The target is UDP-N-acetylmuramate--alanine ligase from Pseudomonadota.

Target sequence: IEEEIREYLALFHGDTQPGILRRLRETALDWMGQLTQFNPYLTGAVLNGTAGVHSDIHLQVFCDNPKEVAIHLLNAGIQYDVSETRHFAGRGAVETLSFIVRDGDGNAVGLHVALYDTNDLRGAVRADARGRQARANAASVRALLDVG

Starting minibinder sequence: SEIEYAPDVSESLRRVIEQLAREALDLAKRGKTLGIFAFDLDGRRYRLHYAVDPEEVEFFQFRGGRIVQISRFRLN

Co-folded model of the target and the binder:
């Protein structure tokens, strides 16, 4: 009962799914802007449109020295967790940096930044067709926000 | 004040969270409204992410590839 009431109040006081999706995409684009030097891409539920109120933002970055991403975050005063997640091509694991950010309304949102090197992007374009709608650069994310 | 915990948060972890909520509020007064507490409890290493809104302290744990809220402490 309380869980049902809590869910009702969230719908009543929260945005509809399209509004939540838009806010998450805007937050993602802002962080992609902050990470622009690392060739950031959006992936997951926020990209494919299935994200809801509790969805996390998943970014992939492609750079020659992934340690620089960690240094960038440390210089910004950001504490993060390090974990391993599956490589998008199935070639083992990659390090992912995970931390909380705030969206435009001040809500806490999980952000995950998977660290790939530049060869991973090149290899994915050459060898793996599985990336067709798996990730989008900032221009593509901007285009999604402008349409809708 | 009101405190909610996810069902799987043990009594010992709840006691630590209540102490850390006070520390998180102090950190937030100094501008650190987001961050991580790391500690050992019952033979397990914890890293709890926190977020402080003026009315609320939330704690999250990294589970299954996403951040999951495990407690919320609302100030009255």
């Amino acid at each position: 009962i309380e869980e049902e009431i809590r869910e009702y109040l969230a719908l009543f006081h929260g945005d509809t799914q399209p509004g939540i999706l838009r806010r998450l995409r805007e937050t993602a684009l802002d962080w992609m802007g902050q990470l622009t030097q690392f060739n950031p891409y959006l992936t997951g539920a926020v990209l494919n449109g299935t994200a809801g109120v509790h969805s996390d933002i998943h970014l992939q970055v492609f750079c020659d020295n992934p340690k620089e991403v960690a240094i960038h975050l440390l210089n910004a005063g950001i504490q993060y967790d390090v974990s391993e997640t599956r490589h998008f091509a199935g070639r083992g694991a990659v390090e992912t940096l995970s931390f909380i950010v705030r969206d435009g309304d001040g809500n806490a949102v999980g952000l995950h930044v998977a660290l790939y090197d530049t060869n991973d992007l090149r290899g994915a374009v050459r060898a793996d067709a599985r990336g067709r709608q798996a990730r989008a650069n900032a221009a593509s994310v901007r285009a999604l926000l402008d349409v809708g | 004040s009101e405190i909610e915990y996810a069902p799987d948060v043990s009594e010992s972890l709840r006691r630590v969270i209540e102490q850390l909520a006070r520390e998180a509020l102090d950190l937030a007064k100094r501008g650190k409204t987001l961050g991580i507490f790391a500690f050992d409890l019952d033979g397990r290493r914890y890293r709890l992410h926190y977020a402080v809104d003026p009315e609320e302290v939330e704690f999250f744990q990294f589970r299954g590839g996403r951040i999951v809220q495990i407690s919320r402490f609302r100030l009255n």

Every structure and binding outcome here is a computer prediction, not a measurement.

## Round 1: Leu34 and Ile36

Good or bad for binding: tyrosine in place of the binder's Leu34, with valine in place of Ile36? Bad, the prediction says, so the starting design remains the parent, the design that each round edits.

Leu34 rests against the target's Ile100 and Arg102. Tyrosine keeps both contacts, adds Val101 and hydrogen-bonds to Arg102. The shorter valine still touches target Gln79, but loses Ile36's backbone hydrogen bond to it and its contact with Tyr80. Either edit could be responsible.

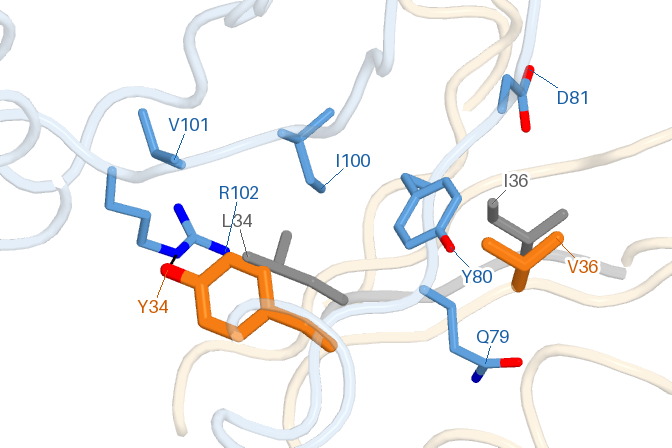
Tyrosine in place of Leu34 and valine in place of Ile36, with old side chains gray, new ones orange, and target residues, including Gln79, Tyr80, Ile100 and Arg102, blue. Each close-up shows one of several predicted models, with close polar atoms joined by dashes; the text follows the consensus of the predictions, so the two can differ.

## Round 2: Leu34

Does aspartate in place of Leu34 strengthen, weaken or preserve binding? It weakens it greatly, by the computed estimate.

Where leucine covers the target's Ile100 and Arg102, the aspartate variant cannot be placed reliably, so its contacts are unknown. A short, charged side chain is probably a poor partner for the hydrocarbon of Ile100, even with an arginine nearby.

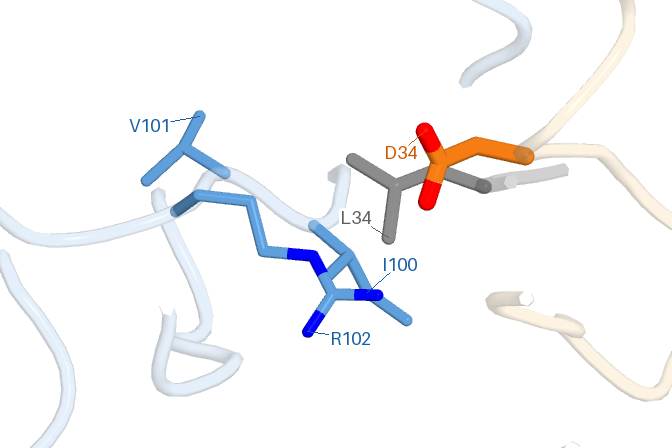
Aspartate in place of Leu34, with target Ile100, Val101 and Arg102.

## Round 3: Asp53

Would serine in place of Asp53 help or hurt the interaction? It is predicted to help, and Ser53 becomes part of the parent.

Both residues, on the binder's third strand, only graze the target's Arg102. One might expect an acid to be the better neighbour for arginine, and the contacts do not explain the gain.

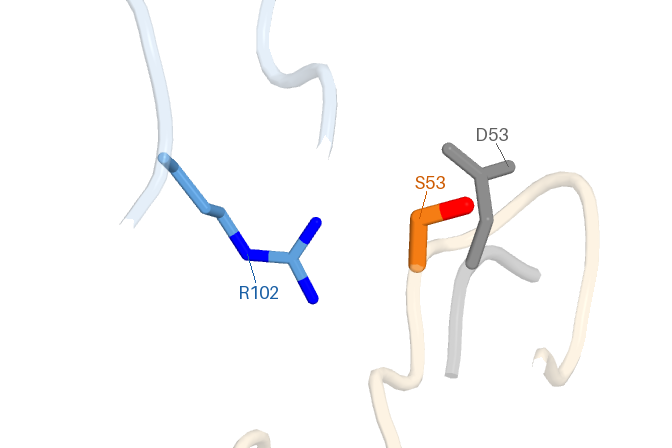
Serine in place of Asp53, with target Arg102.

## Round 4: Gly65

What's the binding verdict on histidine in place of Gly65? Indifferent: no real change is predicted, and the parent keeps glycine.

This loop glycine brushes the target's Asp56, His58 and His112. Histidine leans on target Thr85 and forms a backbone hydrogen bond to His112, yet these added contacts bring no clear advantage.

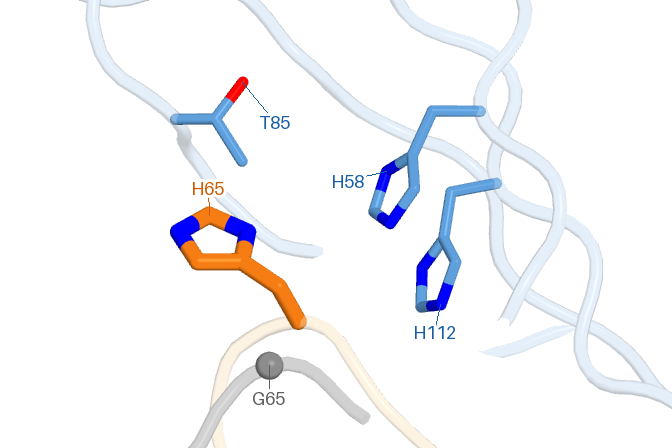
Histidine in place of Gly65, with target His58, Thr85 and His112.

## Round 5: Gln19

How does binding fare with arginine in place of Gln19? It is essentially unchanged in the model, so the edit is left behind.

Position 19 lies on the binder's first helix, where neither side chain makes lasting contact with the target. The added charge is probably too remote to matter.

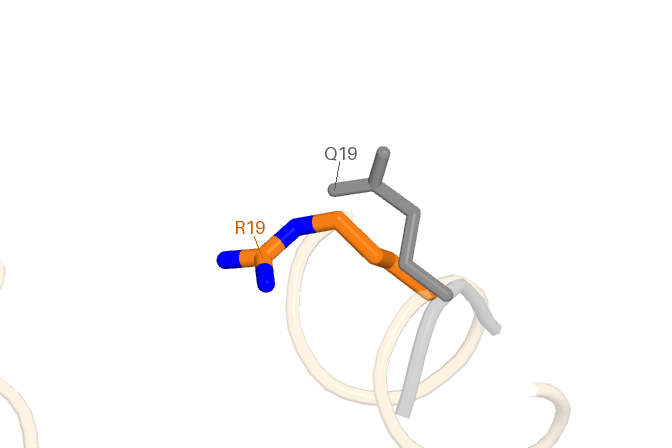
Arginine in place of Gln19, with no target residue near enough to draw.

## Round 6: Leu34 and Val52

Would tyrosine in place of Leu34, with glutamate in place of Val52, give a better binder? No, a far worse one is predicted.

Tyrosine now hydrogen-bonds to the target backbone at Gln79 and Ile100, and lies against Phe99 and Ile100, giving up leucine's contact with Arg102. Glutamate keeps valine's backbone hydrogen bond to target Arg102, and the binder's Glu58 gains a salt bridge to that arginine. The new polar bonds do not rescue the pair, and neither edit can be singled out.

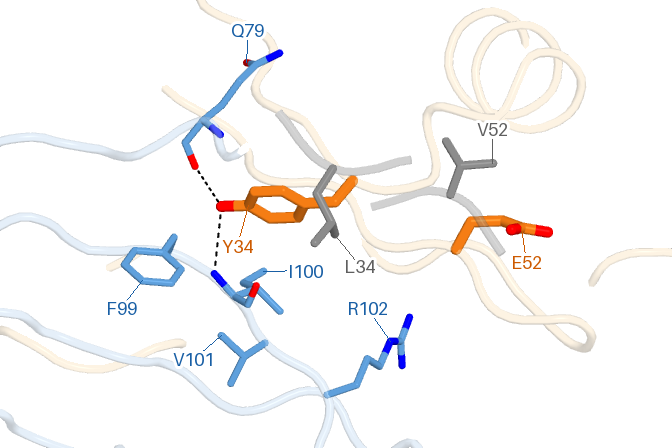
Tyrosine in place of Leu34 and glutamate in place of Val52, with target Gln79, Phe99, Ile100 and Arg102.

## Round 7: Ile36 and Phe62

Is glutamine in place of Ile36, with tyrosine in place of Phe62, good or bad for binding? Bad, as modelled.

Glutamine keeps the backbone bond to target Gln79 and hydrogen-bonds to Asp81, but leaves Tyr80. Tyrosine retains phenylalanine's contacts with target Asp81, Ser98 and His112 and adds a hydrogen bond to Ser83. Meanwhile, the binder's Arg47 loses its salt bridge to Asp81 and its bond to the Tyr80 backbone. That disruption may outweigh the gains, whichever edit causes it.

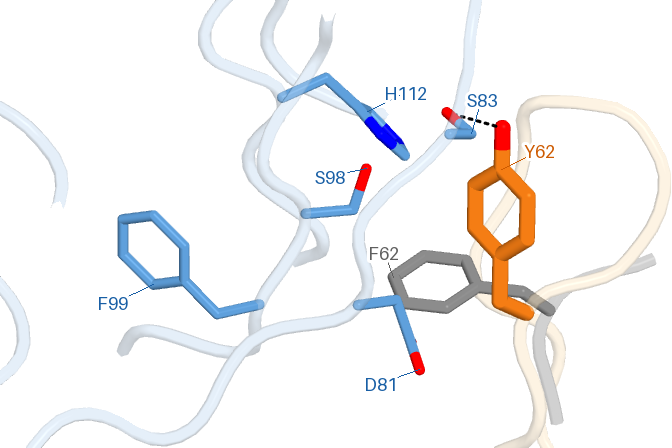
Tyrosine in place of Phe62, with target Asp81, Ser83, Ser98 and His112.

## Round 8: Ile67

Is histidine in place of Ile67 likely to strengthen, weaken or preserve binding? The computed estimate is a sharp weakening.

Ile67, on the fifth strand, sits against the target's Asp56, Ile100 and Gly110. Histidine keeps the backbone hydrogen bond to Asp56, adds another bond to it and reaches target Ser98 and Phe99. A rigid, polar ring probably suits the surface around Ile100 less well than an aliphatic side chain does.

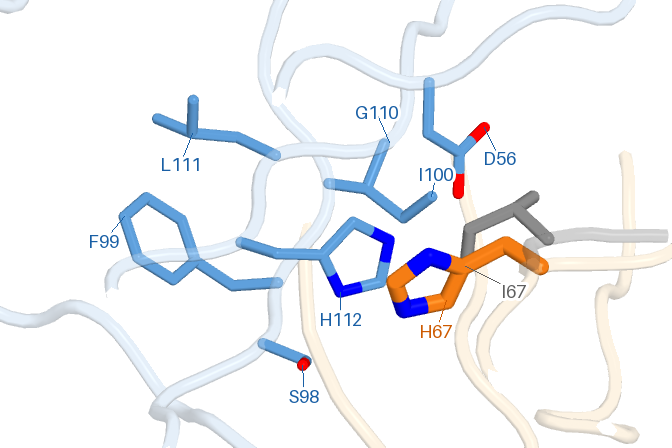
Histidine in place of Ile67, with target Asp56, Ser98, Phe99, Ile100 and Gly110.

## Round 9: Ala51 and Gly65

Would isoleucine in place of Ala51, with histidine in place of Gly65, help or hurt? Hurt, according to the prediction.

Ala51, on the third strand, hardly reaches the target's Arg102 and Ala108, whereas isoleucine presses against both. The binder's Thr33 and Phe62 gain contacts, but Leu34 parts from Arg102. His65 meets target Thr85 and His112 as in round 4, where it is neutral alone. That points to isoleucine, whose bulk may crowd Leu34.

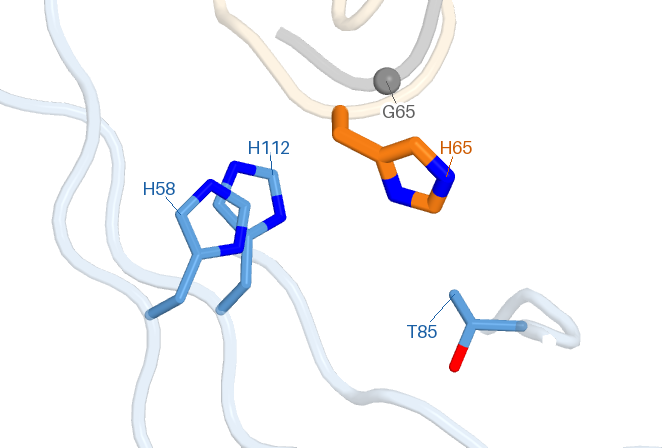
Histidine in place of Gly65, with target His58, Thr85 and His112.

## Round 10: Ala51

What's the verdict on proline in place of Ala51? Very unfavorable: much weaker predicted binding.

Proline trades alanine's faint contacts with target Arg102 and Ala108 for contact with Ile100. The binder's Phe62 reaches target Gly110, but Leu34 comes away from both Ile100 and Arg102. Proline lacks an amide hydrogen and restricts the backbone, so it may distort the strand and dislodge Leu34.

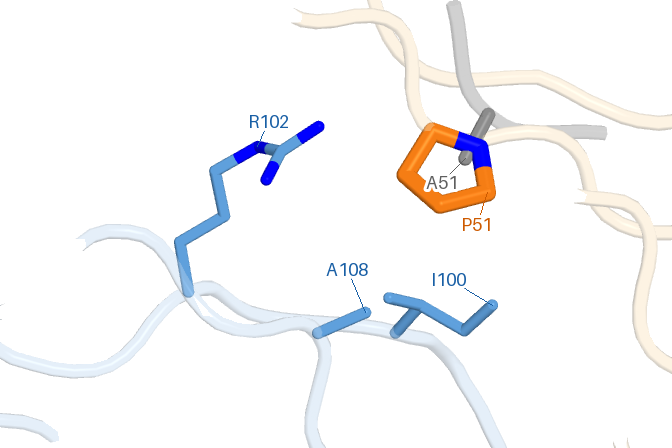
Proline in place of Ala51, with target Ile100, Arg102 and Ala108.

## Round 11: Ser53 and Phe60

What happens to binding with arginine in place of Ser53 and serine in place of Phe60? It is severely impaired in the model.

Where Ser53 only skims the target's Arg102, arginine brings a like charge close, although it also hydrogen-bonds to target Asn107. On the fourth strand, Phe60 covers target Ile100 and Ala108, while serine scarcely reaches Ile100. Repulsion and lost hydrophobic contact are both plausible costs, and this round cannot separate them.

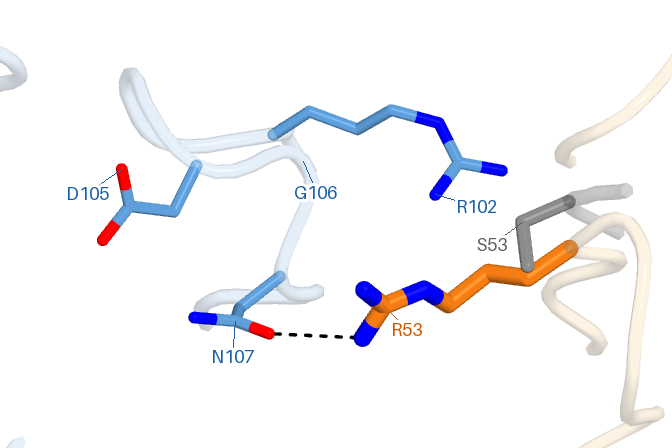
Arginine in place of Ser53, with target Arg102, Asp105, Gly106 and Asn107.

## Round 12: Gly65

Would glutamate in place of Gly65 give a better binder than the parent? No, an equivalent one is expected, and glycine stays.

Like histidine, glutamate replaces glycine's glancing contacts with a backbone bond to target His112 and contact with Thr85. Such different side chains behaving alike suggests a tolerant loop position.

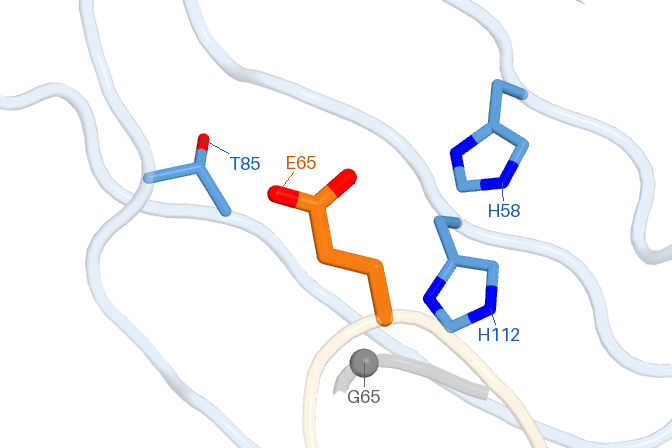
Glutamate in place of Gly65, with target His58, Thr85 and His112.

## Round 13: Thr33 and Gly65

Good or bad for binding: glutamate in place of Thr33, with alanine in place of Gly65? Neither, by prediction, so the parent is unchanged.

Thr33, in a loop, lightly touches target Arg102. Glutamate could in principle pair with that arginine, but finds no stable partner on the target. Alanine makes the backbone bond to target His112, showing that this bond needs no long side chain.

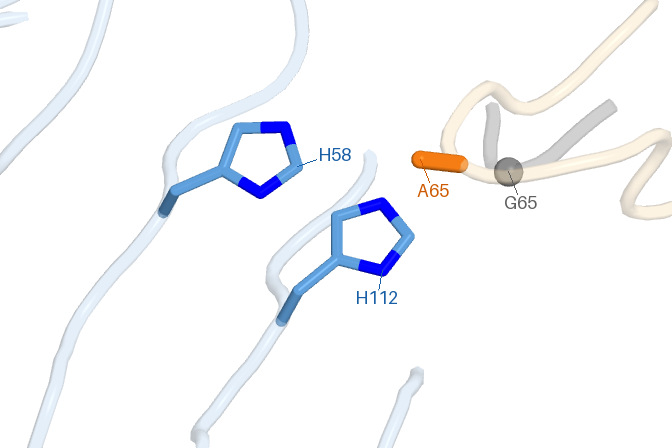
Alanine in place of Gly65, with target His58 and His112.

## Round 14: Leu34 and Gly65

Does isoleucine in place of Leu34, with serine in place of Gly65, strengthen, weaken or preserve binding? It preserves it, by the computed estimate, and neither edit is kept.

Isoleucine lies against the target's Ile100 and Arg102 just as leucine does, which suggests that a similar hydrocarbon side chain can fill the role. Serine adds the familiar backbone bond to target His112.

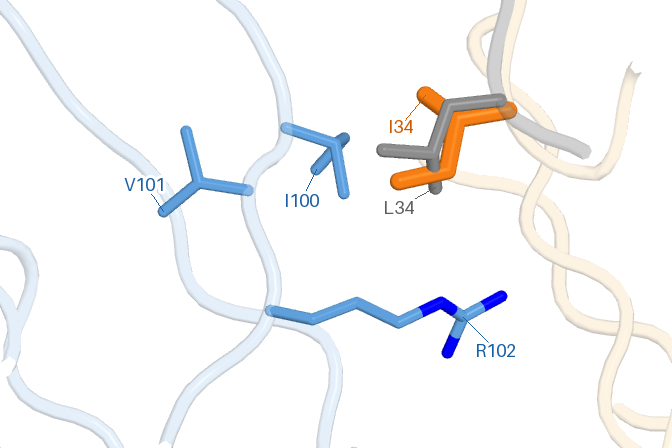
Isoleucine in place of Leu34, with target Ile100, Val101 and Arg102.

## Round 15: Lys32 and Ile67

Would arginine in place of Lys32, with leucine in place of Ile67, help or hurt the interaction? Help, the model says, and both edits join the parent.

Lys32, in a loop, has no lasting target contact, while arginine just reaches the target's Gln79. Leucine keeps the backbone bond to target Asp56 and the contacts with Ile100 and Gly110, but nestles against Val109 instead of Asp56. The binder's Thr33 gains a backbone bond to target Arg102, and Phe62 reaches Gly110. A better hydrophobic fit is plausible, though the credit belongs to the pair.

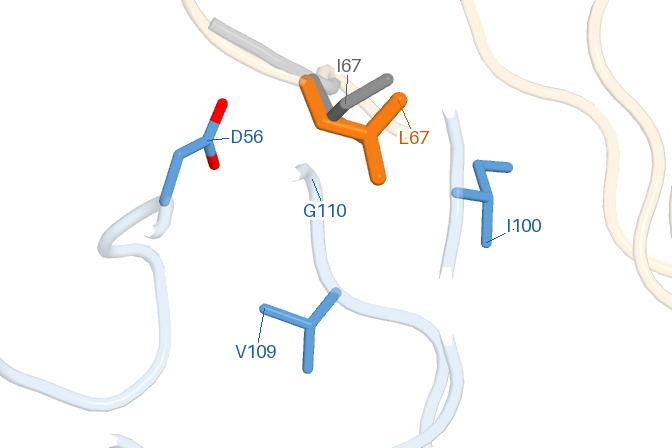
Leucine in place of Ile67, with target Asp56, Ile100, Val109 and Gly110.

## Round 16: Leu67

What's the binding verdict on glutamine in place of Leu67? Unfavorable: weaker binding is predicted, and leucine stays.

Glutamine keeps the backbone bond to target Asp56 and rests on Asp56 and Gly110, but abandons Ile100 and Val109. The binder's Thr33 also loses its bond to target Arg102. As with histidine, a polar side chain seems ill suited to this hydrophobic patch.

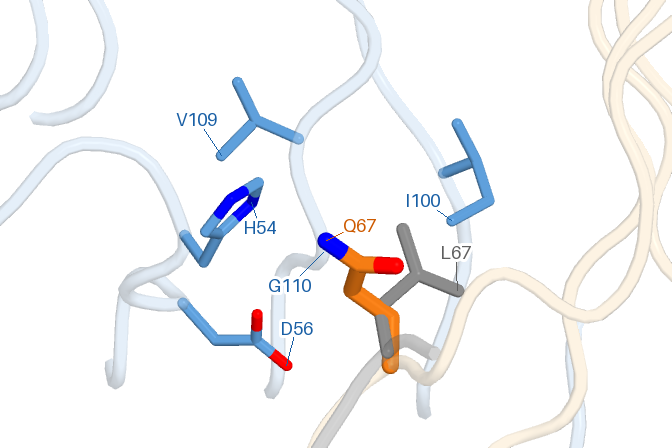
Glutamine in place of Leu67, with target Asp56, Ile100, Val109 and Gly110.

## What the target wants

The best design comes from round 15 and is predicted to be far better than the start. It carries arginine in place of Lys32, serine in place of Asp53 and leucine in place of Ile67, and its interface is modelled with confidence.

Final sequence: SEIEYAPDVSESLRRVIEQLAREALDLAKRGRTLGIFAFDLDGRRYRLHYAVSPEEVEFFQFRGGRLVQISRFRLN

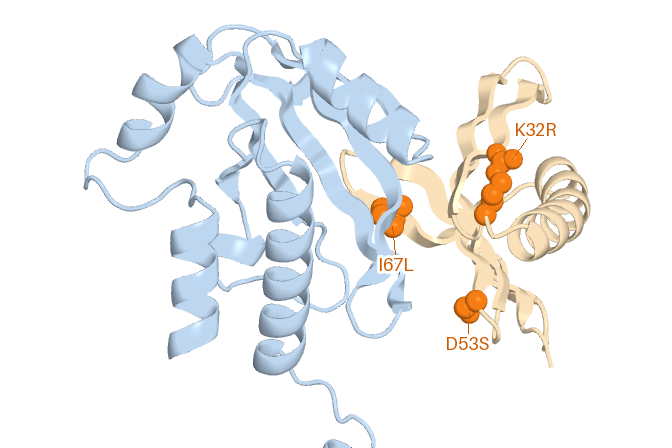
The whole final complex, with the target pale blue, the binder pale orange and the side chains that differ from the start as orange spheres.

The predictions favor a binder whose strands surround the target's Ile100 with hydrophobic side chains: leucine or isoleucine at 34, phenylalanine at 60, and an aliphatic residue at 67, leucine in the best design. The binder's Phe62 extends this cover over target Ser98, Phe99, Gly110 and His112, while Ile36 lies against Gln79 and Tyr80.

They also favor keeping the polar anchors. The binder's Arg47 and His49 both engage target Asp81, and backbone hydrogen bonds link binder positions 33 and 52 to Arg102, 36 to Gln79, 65 to His112 and 67 to Asp56. Small residues fare best on the third strand at 51 and 53, alanine and serine respectively, while positions 19 and 65 appear tolerant.

In the binder, the predictions disfavor aspartate at 34, polar side chains at 67, and proline or, probably, added bulk at 51. Tyrosine at 34 or 62, valine or glutamine at 36, glutamate at 52, arginine at 53 and serine at 60 are suspect, though tested only in pairs. Above all, an extra hydrogen bond is not expected to make up for disturbing the hydrophobic cover or an existing anchor.